The starting design was a nanobody modelled against the protein component of ribonuclease P from Cyclobacterium.

Target sequence: MRNCKFSKDERLHSKKSIKELFDKGSSFFLYPFKVICLDQEAAAENQILVSVSKRKLRKAVHRNYIKRRVKEAYRLNKFLLEEPGVTKKLIALVYVSQELMGYHKIEPKVKKILQKIPKAKFPKNE

Starting nanobody: DVQLQESGGGLVQAGGSLRLSCAASGSDGDDFIVGWWRQAPGKEREFVARIILDEYTDLADSVKGRFTISIDSAENTLALQMNRLKPEDTAVYYCFADFLGVYWGQGTQVTVSS

Here is the predicted structure of the unmutated complex.
């Protein structure tokens, strides 16, 4: 049975951890997302931060619309991160599109990202 | 492409203050990282301050308590308020942005005389 809970412990909110992610993390681009990842040695859970570009979507209601759909897509597909021997990660998903995408467009993109993360060797500065 | 333009540099006496500004044109991805780095003569470029995702601020230990970084979201400009300046703060200050690529300004000279 897949665990589809999205607990508080899986949400990246620590200022220290966010600084480490952006200081040491490796990134890749998969439209409409900029993705930043950092391995966490001995961590219990993956932690994710979802952000939406204010420049691309100026209205808060639109940004919240996107955030909710991205978080739902993550919640239902995060099982793809669970492979034996794969280190837990800090992850930022930054939505950088002007398009107000519905769930049916967002979910396949998030799924593809989550399939890539456990298989990727994260190069520095792509 | 994004272009970054610094302003506000100059000559100031030790103990004084300066305010640097950075304006972006071409206006892409302002939600990632924006900040300031500096380079003193004969030294490597060093981190000064940044804002991550418009929310999370980080300052180098050497400037903590003296410098403040902020964004004017209405004008989309980045500011660095530099107080209690020391001769060691003398450097070229570069605006830095990481949107969908890494962008640097041309730099503005700050000179702090003793």
């Amino acid at each position: 049975m897949r665990n589809c809970k999205f607990s508080k412990d899986e949400r990246l909110h620590s200022k220290k951890s966010i600084k480490e992610l952006f200081d040491k993390g490796s990134s890749f681009f998969l439209y409409p997302f900029k993705v930043i990842c950092l391995d966490q040695e001995a961590a219990a859970e993956n932690q994710i931060l979802v952000s939406v570009s204010k420049r691309k979507l100026r209205k808060a209601v639109h940004r919240n619309y996107i955030k909710r759909r991205v978080k739902e897509a993550y919640r239902l597909n995060k099982f793809l991160l669970e492979e034996p021997g794969v280190t837990k990660k800090l992850i930022a998903l930054v939505y950088v599109s002007q398009e107000l995408m519905g769930y049916h467009k967002i979910e396949p993109k998030v799924k593809k990202i989550l399939q890539k993360i456990p298989k990727a060797k994260f190069p520095k500065n792509e | 492409d994004v272009q970054l333009q610094e302003s506000g540099g100059g000559l100031v006496q030790a103990g004084g203050s300066l305010r640097l500004s950075c304006a972006a044109s071409g206006s892409d991805g302002d939600d990632f990282i924006v900040g300031w780095w500096r380079q003193a003569p004969g030294k490597e470029r060093e981190f000064v301050a940044r804002i991550i995702l418009d929310e999370y601020t980080d300052l180098a230990d050497s400037v903590k308590g003296r410098f403040t970084i902020s964004i004017d979201s209405a004008e989309n400009t980045l500011a660095l308020q530099m107080n209690r300046l020391k001769p060691e703060d003398t450097a070229v200050y570069y605006c830095f942005a990481d949107f969908l690529g890494v962008y640097w300004g041309q730099g503005t000279q700050v000179t702090v005389s003793s």

Residues are numbered sequentially along each chain, without an antibody numbering scheme. All structures and binding effects described here came from computation rather than measurement.

The nanobody's CDR2 lay across a helix and the neighbouring strands. Its L53 rested on target F22, L49, S51 and V94, with I52 against target F22, Y56 against target I18 and D54 against target K54. Binder D58 formed a salt bridge with target K19, whose backbone hydrogen-bonded to R50. In CDR1, F32 touched target K34 and V94, and I33 met target F22. In CDR3, D98 paired with target K34 and L100 leaned on target F29. Each trial below altered the baseline, the best design up to that point.

Trial 1, L53V/Y56Q, was inferior by the score. Both substitutions reduced hydrophobic side chains in CDR2, one facing the patch around target F22 and the other facing target I18. No reliable pose emerged, so neither could be singled out.

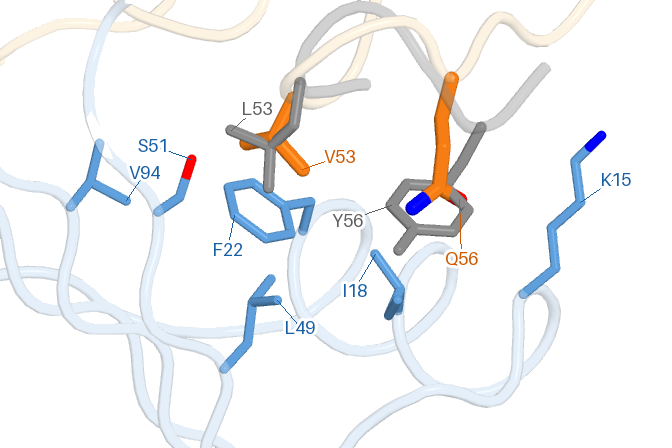
L53V/Y56Q near target I18, F22, L49 and V94, with old side chains gray, new ones orange and target residues blue. Dashes in these pictures mark polar contacts in a single prediction; the text counts only contacts that most of the models share.

In trial 2, F32S/L53V was predicted to be harmless, leaving the baseline in place. The shorter V53 kept target F22, S51 and V94 but no longer reached L49. S32 gave up target V94 and hydrogen-bonded to K34, while new hydrogen bonds to target K54 and K56 may have offset the lost packing. Valine could therefore be tolerated at 53, at least with this partner.

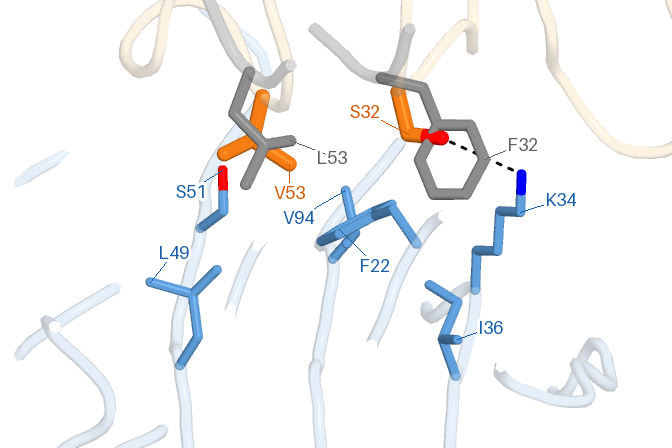
F32S/L53V beside target F22, K34, L49 and V94.

D98I/G101S, in trial 3, was superior by the score and became the baseline. Neither new CDR3 residue made a lasting target contact, and the salt bridge from D98 to target K34 disappeared. Binder L100 moved from target F29 to K34. These contacts did not explain the gain, though they showed that this bridge was dispensable.

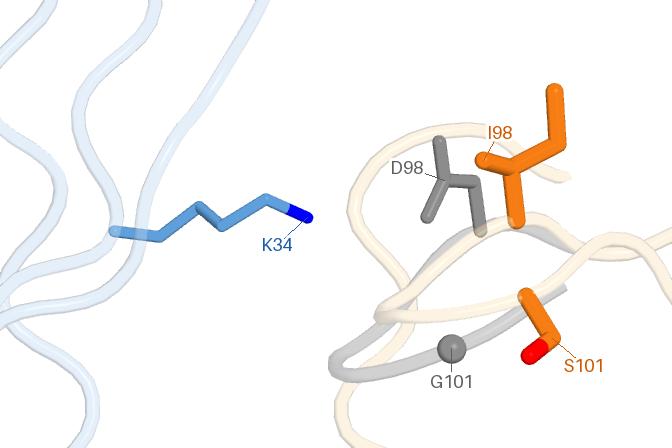
D98I/G101S with target K34.

Trial 4 introduced F32N/I33N, which was predicted to be helpful and was carried forward. F32 had lain against target K34, V94 and V96, whereas N32 only grazed V94. N33 preserved the contact with target F22. Elsewhere, binder I52 gained target K19, F99 gained F29 and N76 hydrogen-bonded to R55, while G29 and D30 lost contacts with the target loop. Smaller, polar CDR1 residues may have let the nanobody settle differently.

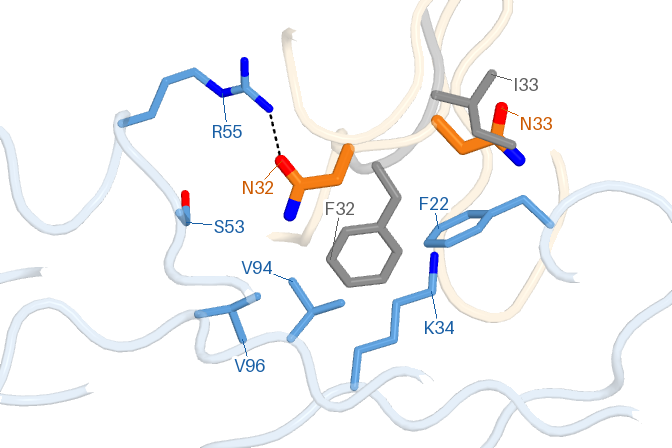
F32N/I33N near target F22, K34, V94 and V96.

With D31I/L53M, trial 5 was far inferior by the score. It removed an acid beside target R55 and put a longer, more flexible chain into the patch around target F22. Either could have mattered, but the model found no dependable placement to examine.

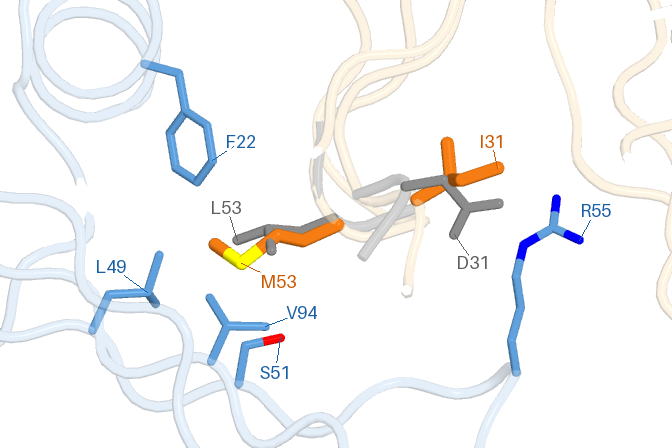
D31I/L53M beside target F22, L49, R55 and V94.

The Y56Q/T57R pair of trial 6 was predicted to be harmful. Q56 retained tyrosine's contacts with target K15 and I18 and added a hydrogen bond to the K15 backbone. However, the backbone hydrogen bond from binder position 57 to target K19 was lost, and arginine brought positive charge toward a lysine-rich helix. Both variants containing Y56Q had now fallen short, hinting that target I18 preferred a less polar neighbour.

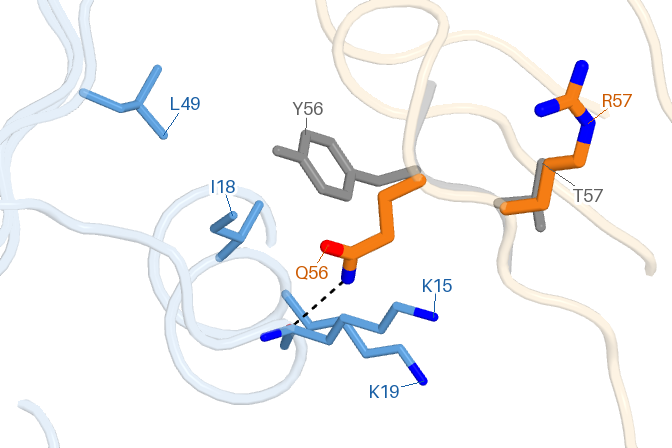
Y56Q/T57R with target K15, I18 and K19.

Trial 7, N32D/D54E, proved superior by the score and supplied the new baseline. Where N32 had hardly reached the target, D32 formed a salt bridge with target K34 and lay against F22. E54 kept the bridge to target R55 and, one carbon longer, added packing and backbone hydrogen bonds with both K54 and R55. Binder D30 also paired with target K56, although N33 loosened from F22. Well-placed acids plausibly suited this basic surface, with the credit shared between the substitutions.

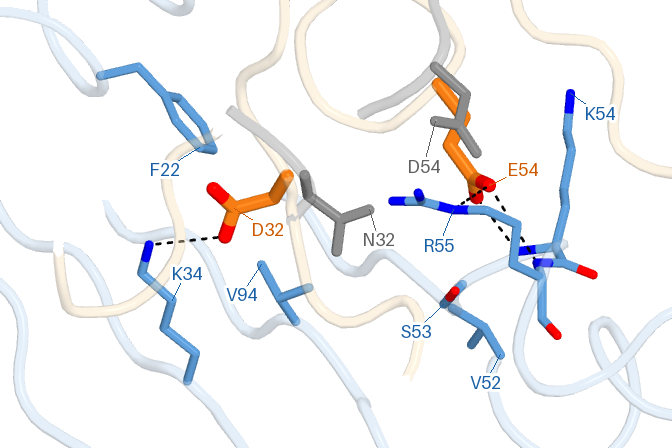
N32D/D54E among target F22, K34, K54 and R55.

For trial 8, G29A/L53I left the score essentially unchanged and was not adopted. A29, like glycine, only brushed the target loop. I53 held target F22, L49 and S51 but missed V94. The polar contacts reshuffled, with binder D30 gaining a bridge to target K34 and D31 losing its backbone hydrogen bond to R55. A branched aliphatic residue again seemed acceptable at 53.

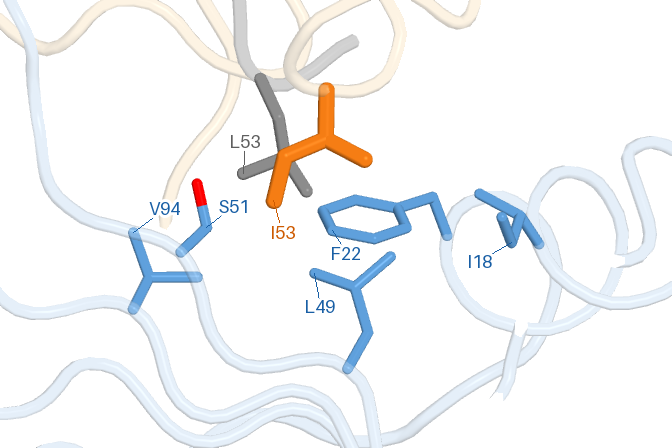
L53I against target F22, L49, S51 and V94.

N33R/E54Y was predicted to be harmful in trial 9. R33 packed against target F22 and hydrogen-bonded to its backbone, but placed a positive charge near target K34. Y54 still touched and hydrogen-bonded to target R55, yet lost the salt bridge and the K54 contacts. Poorer charge complementarity probably outweighed the added contacts.

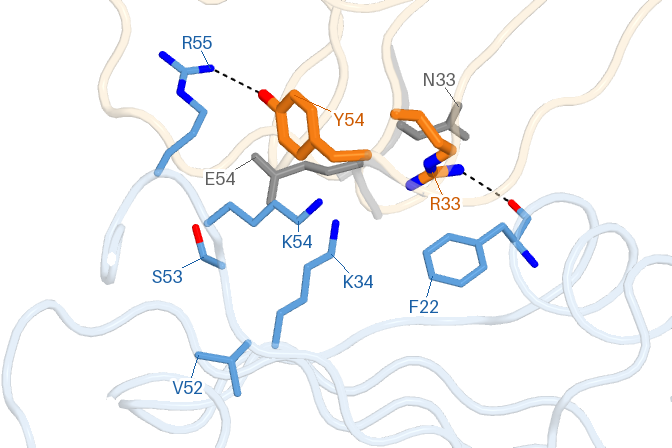
N33R/E54Y near target F22, K34, K54 and R55.

Trial 10 combined D28G/L53F and came out far inferior by the score, with no trustworthy pose. D28 had hydrogen-bonded to target K56 through its backbone, which glycine could make more mobile. Phenylalanine may also have been too bulky for the space leucine occupied between target F22, L49, S51 and V94.

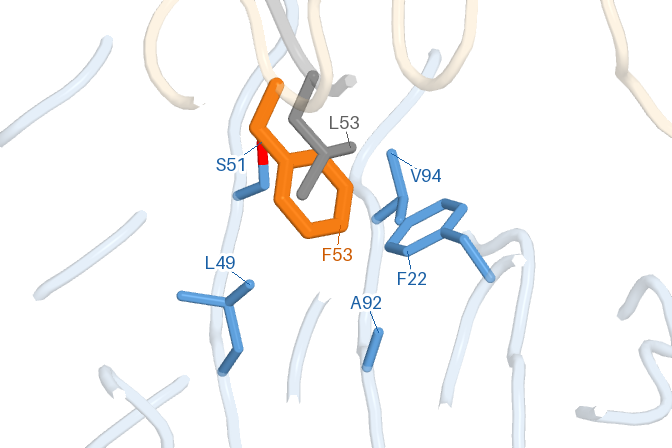
L53F amid target F22, L49, S51 and V94.

In trial 11, D30W/D58L was predicted to be very harmful. W30 exchanged a salt bridge with target K56 for packing against R55, and L58 kept touching target K19 without pairing with its charge. Binder E54 lost its bridge to target R55 as well, and F99 its backbone hydrogen bond to K34. A new bridge from D28 to target K56 did not make up for this, suggesting that hydrophobic bulk was a poor replacement for these acids.

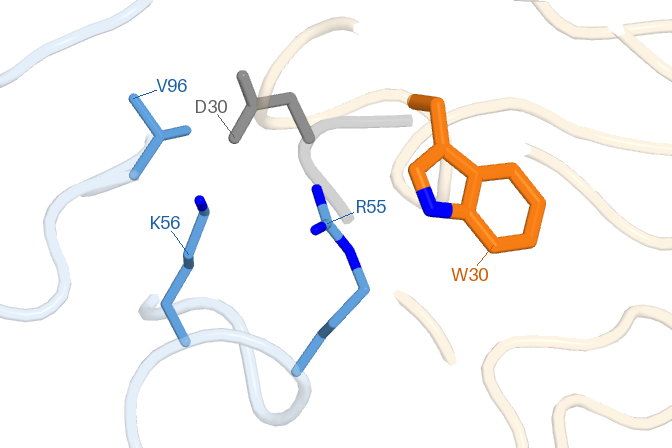
D30W beside target R55 and K56.

The V34I/Y56L/T57I variant of trial 12 was superior by the score and became the baseline. Tyrosine had contacted target I18 and L49, whereas L56 lay against K15 and I18. Binder I34 and I57 made no persistent target contact, and D31 and N76 each lost a polar interaction with target R55. Leucine may have fitted the helix better, or the isoleucines, which favor strands, may have steadied the nanobody. The contacts could not settle this.

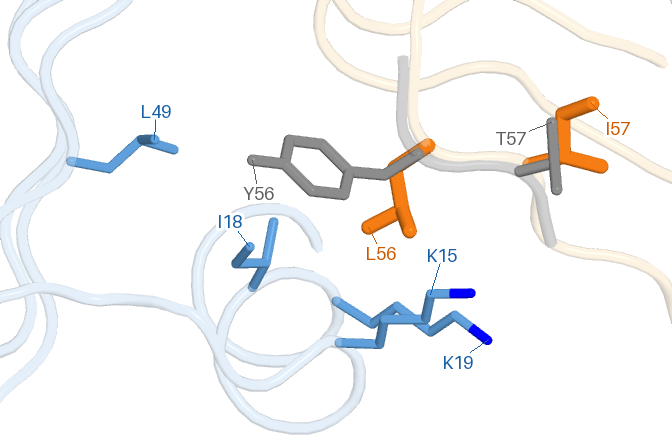
Y56L/T57I near target K15, I18, K19 and L49.

D32Q/I52E, in trial 13, was predicted to be strongly harmful, and no credible pose was found. Glutamine removed the charge that had paired with target K34, while glutamate put a charge where isoleucine had packed against target K19 and F22. Since neutral residues had served at 32 earlier, disrupting the packing at 52 was a plausible contributor.

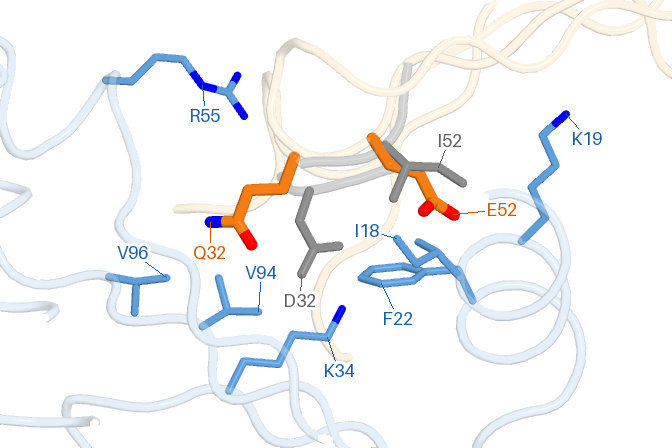
D32Q/I52E laid onto the earlier design's pose, near target K19, F22 and K34.

Trial 14, D32E/I52A/L53V, was also far inferior by the score and could not be placed with confidence. It lengthened the acid facing target K34 and shrank both CDR2 residues that covered target F22. L53V had been tolerated once, but trimming its neighbour too may have left too little hydrophobic contact.

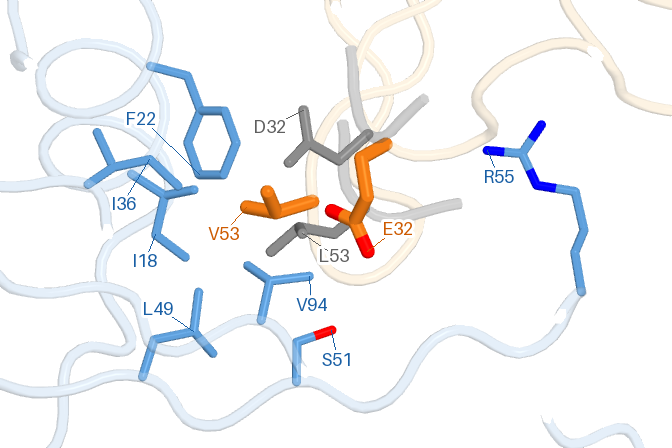
D32E and L53V laid onto the earlier design's pose, near target F22, L49 and V94.

In trial 15, G29D/N33D was predicted to be very harmful. D29 kept the backbone hydrogen bond to target R55, and D33 skimmed target F22 as asparagine had, so the contacts offered no explanation. Neither acid gained a salt bridge, and both may have strained an already acidic CDR1 through repulsion.

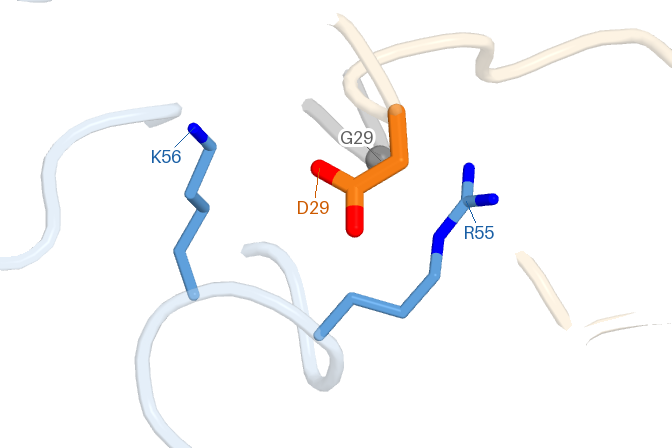
G29D beside target R55 and K56.

D31W/R50Y made trial 16 far inferior by the score. D31 had hydrogen-bonded to target R55 through its backbone, and R50 had by then formed a salt bridge with target D23. Large aromatics replaced both charges, and without a convincing pose their effects could not be separated.

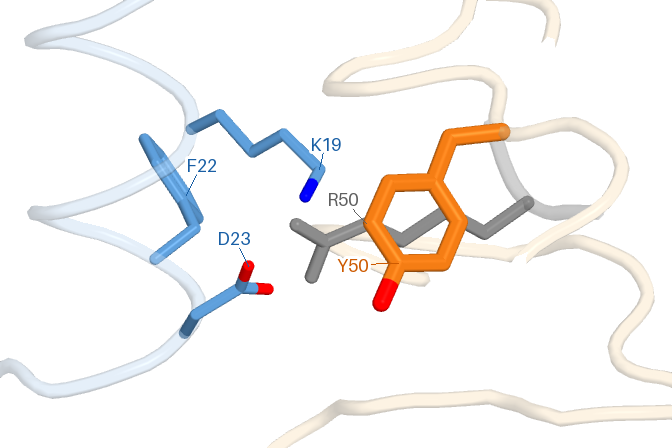
R50Y near target K19, F22 and D23.

The best design was the one from trial 12, far superior to the start by the score and with a confidently predicted interface. It carried F32D/I33N/V34I/D54E/Y56L/T57I/D98I/G101S.

Final nanobody: DVQLQESGGGLVQAGGSLRLSCAASGSDGDDDNIGWWRQAPGKEREFVARIILEELIDLADSVKGRFTISIDSAENTLALQMNRLKPEDTAVYYCFAIFLSVYWGQGTQVTVSS

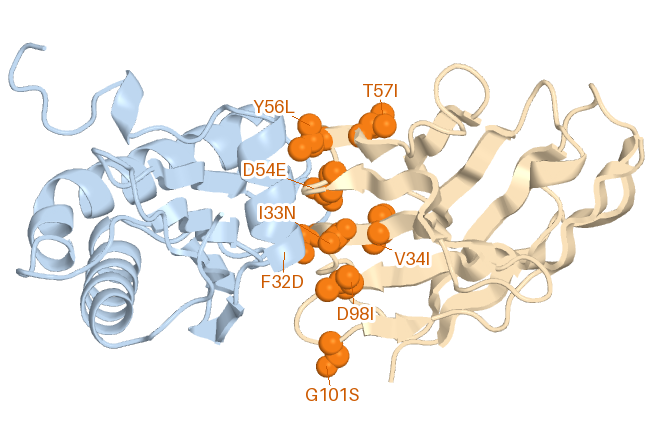
The final complex, with the target pale blue, the binder pale orange and side chains that differ from the start as orange spheres.

The predictions favored a compact hydrophobic centre surrounded by matched charges. Binder I52 and L53 covered target F22, with leucine also reaching L49, S51 and V94. Binder L56 met the helix at target I18, and F99 and L100 lay over target F29 and K34. Around these, the favored acids were binder D30 for target K56, D32 for K34, E54 for R55 and D58 for K19, while binder R50 complemented target D23. The backbone of binder residues 28, 29 and 31 held the target's R55 and K56.

Although substitutions were never tested singly, the predictions argued against methionine or phenylalanine at binder position 53, a small or charged residue at 52, and glutamine at 56. They also disfavored replacing the paired charges with bulky or hydrophobic side chains, bringing arginine near the target's lysines, and adding CDR1 acids that had no basic partner within reach.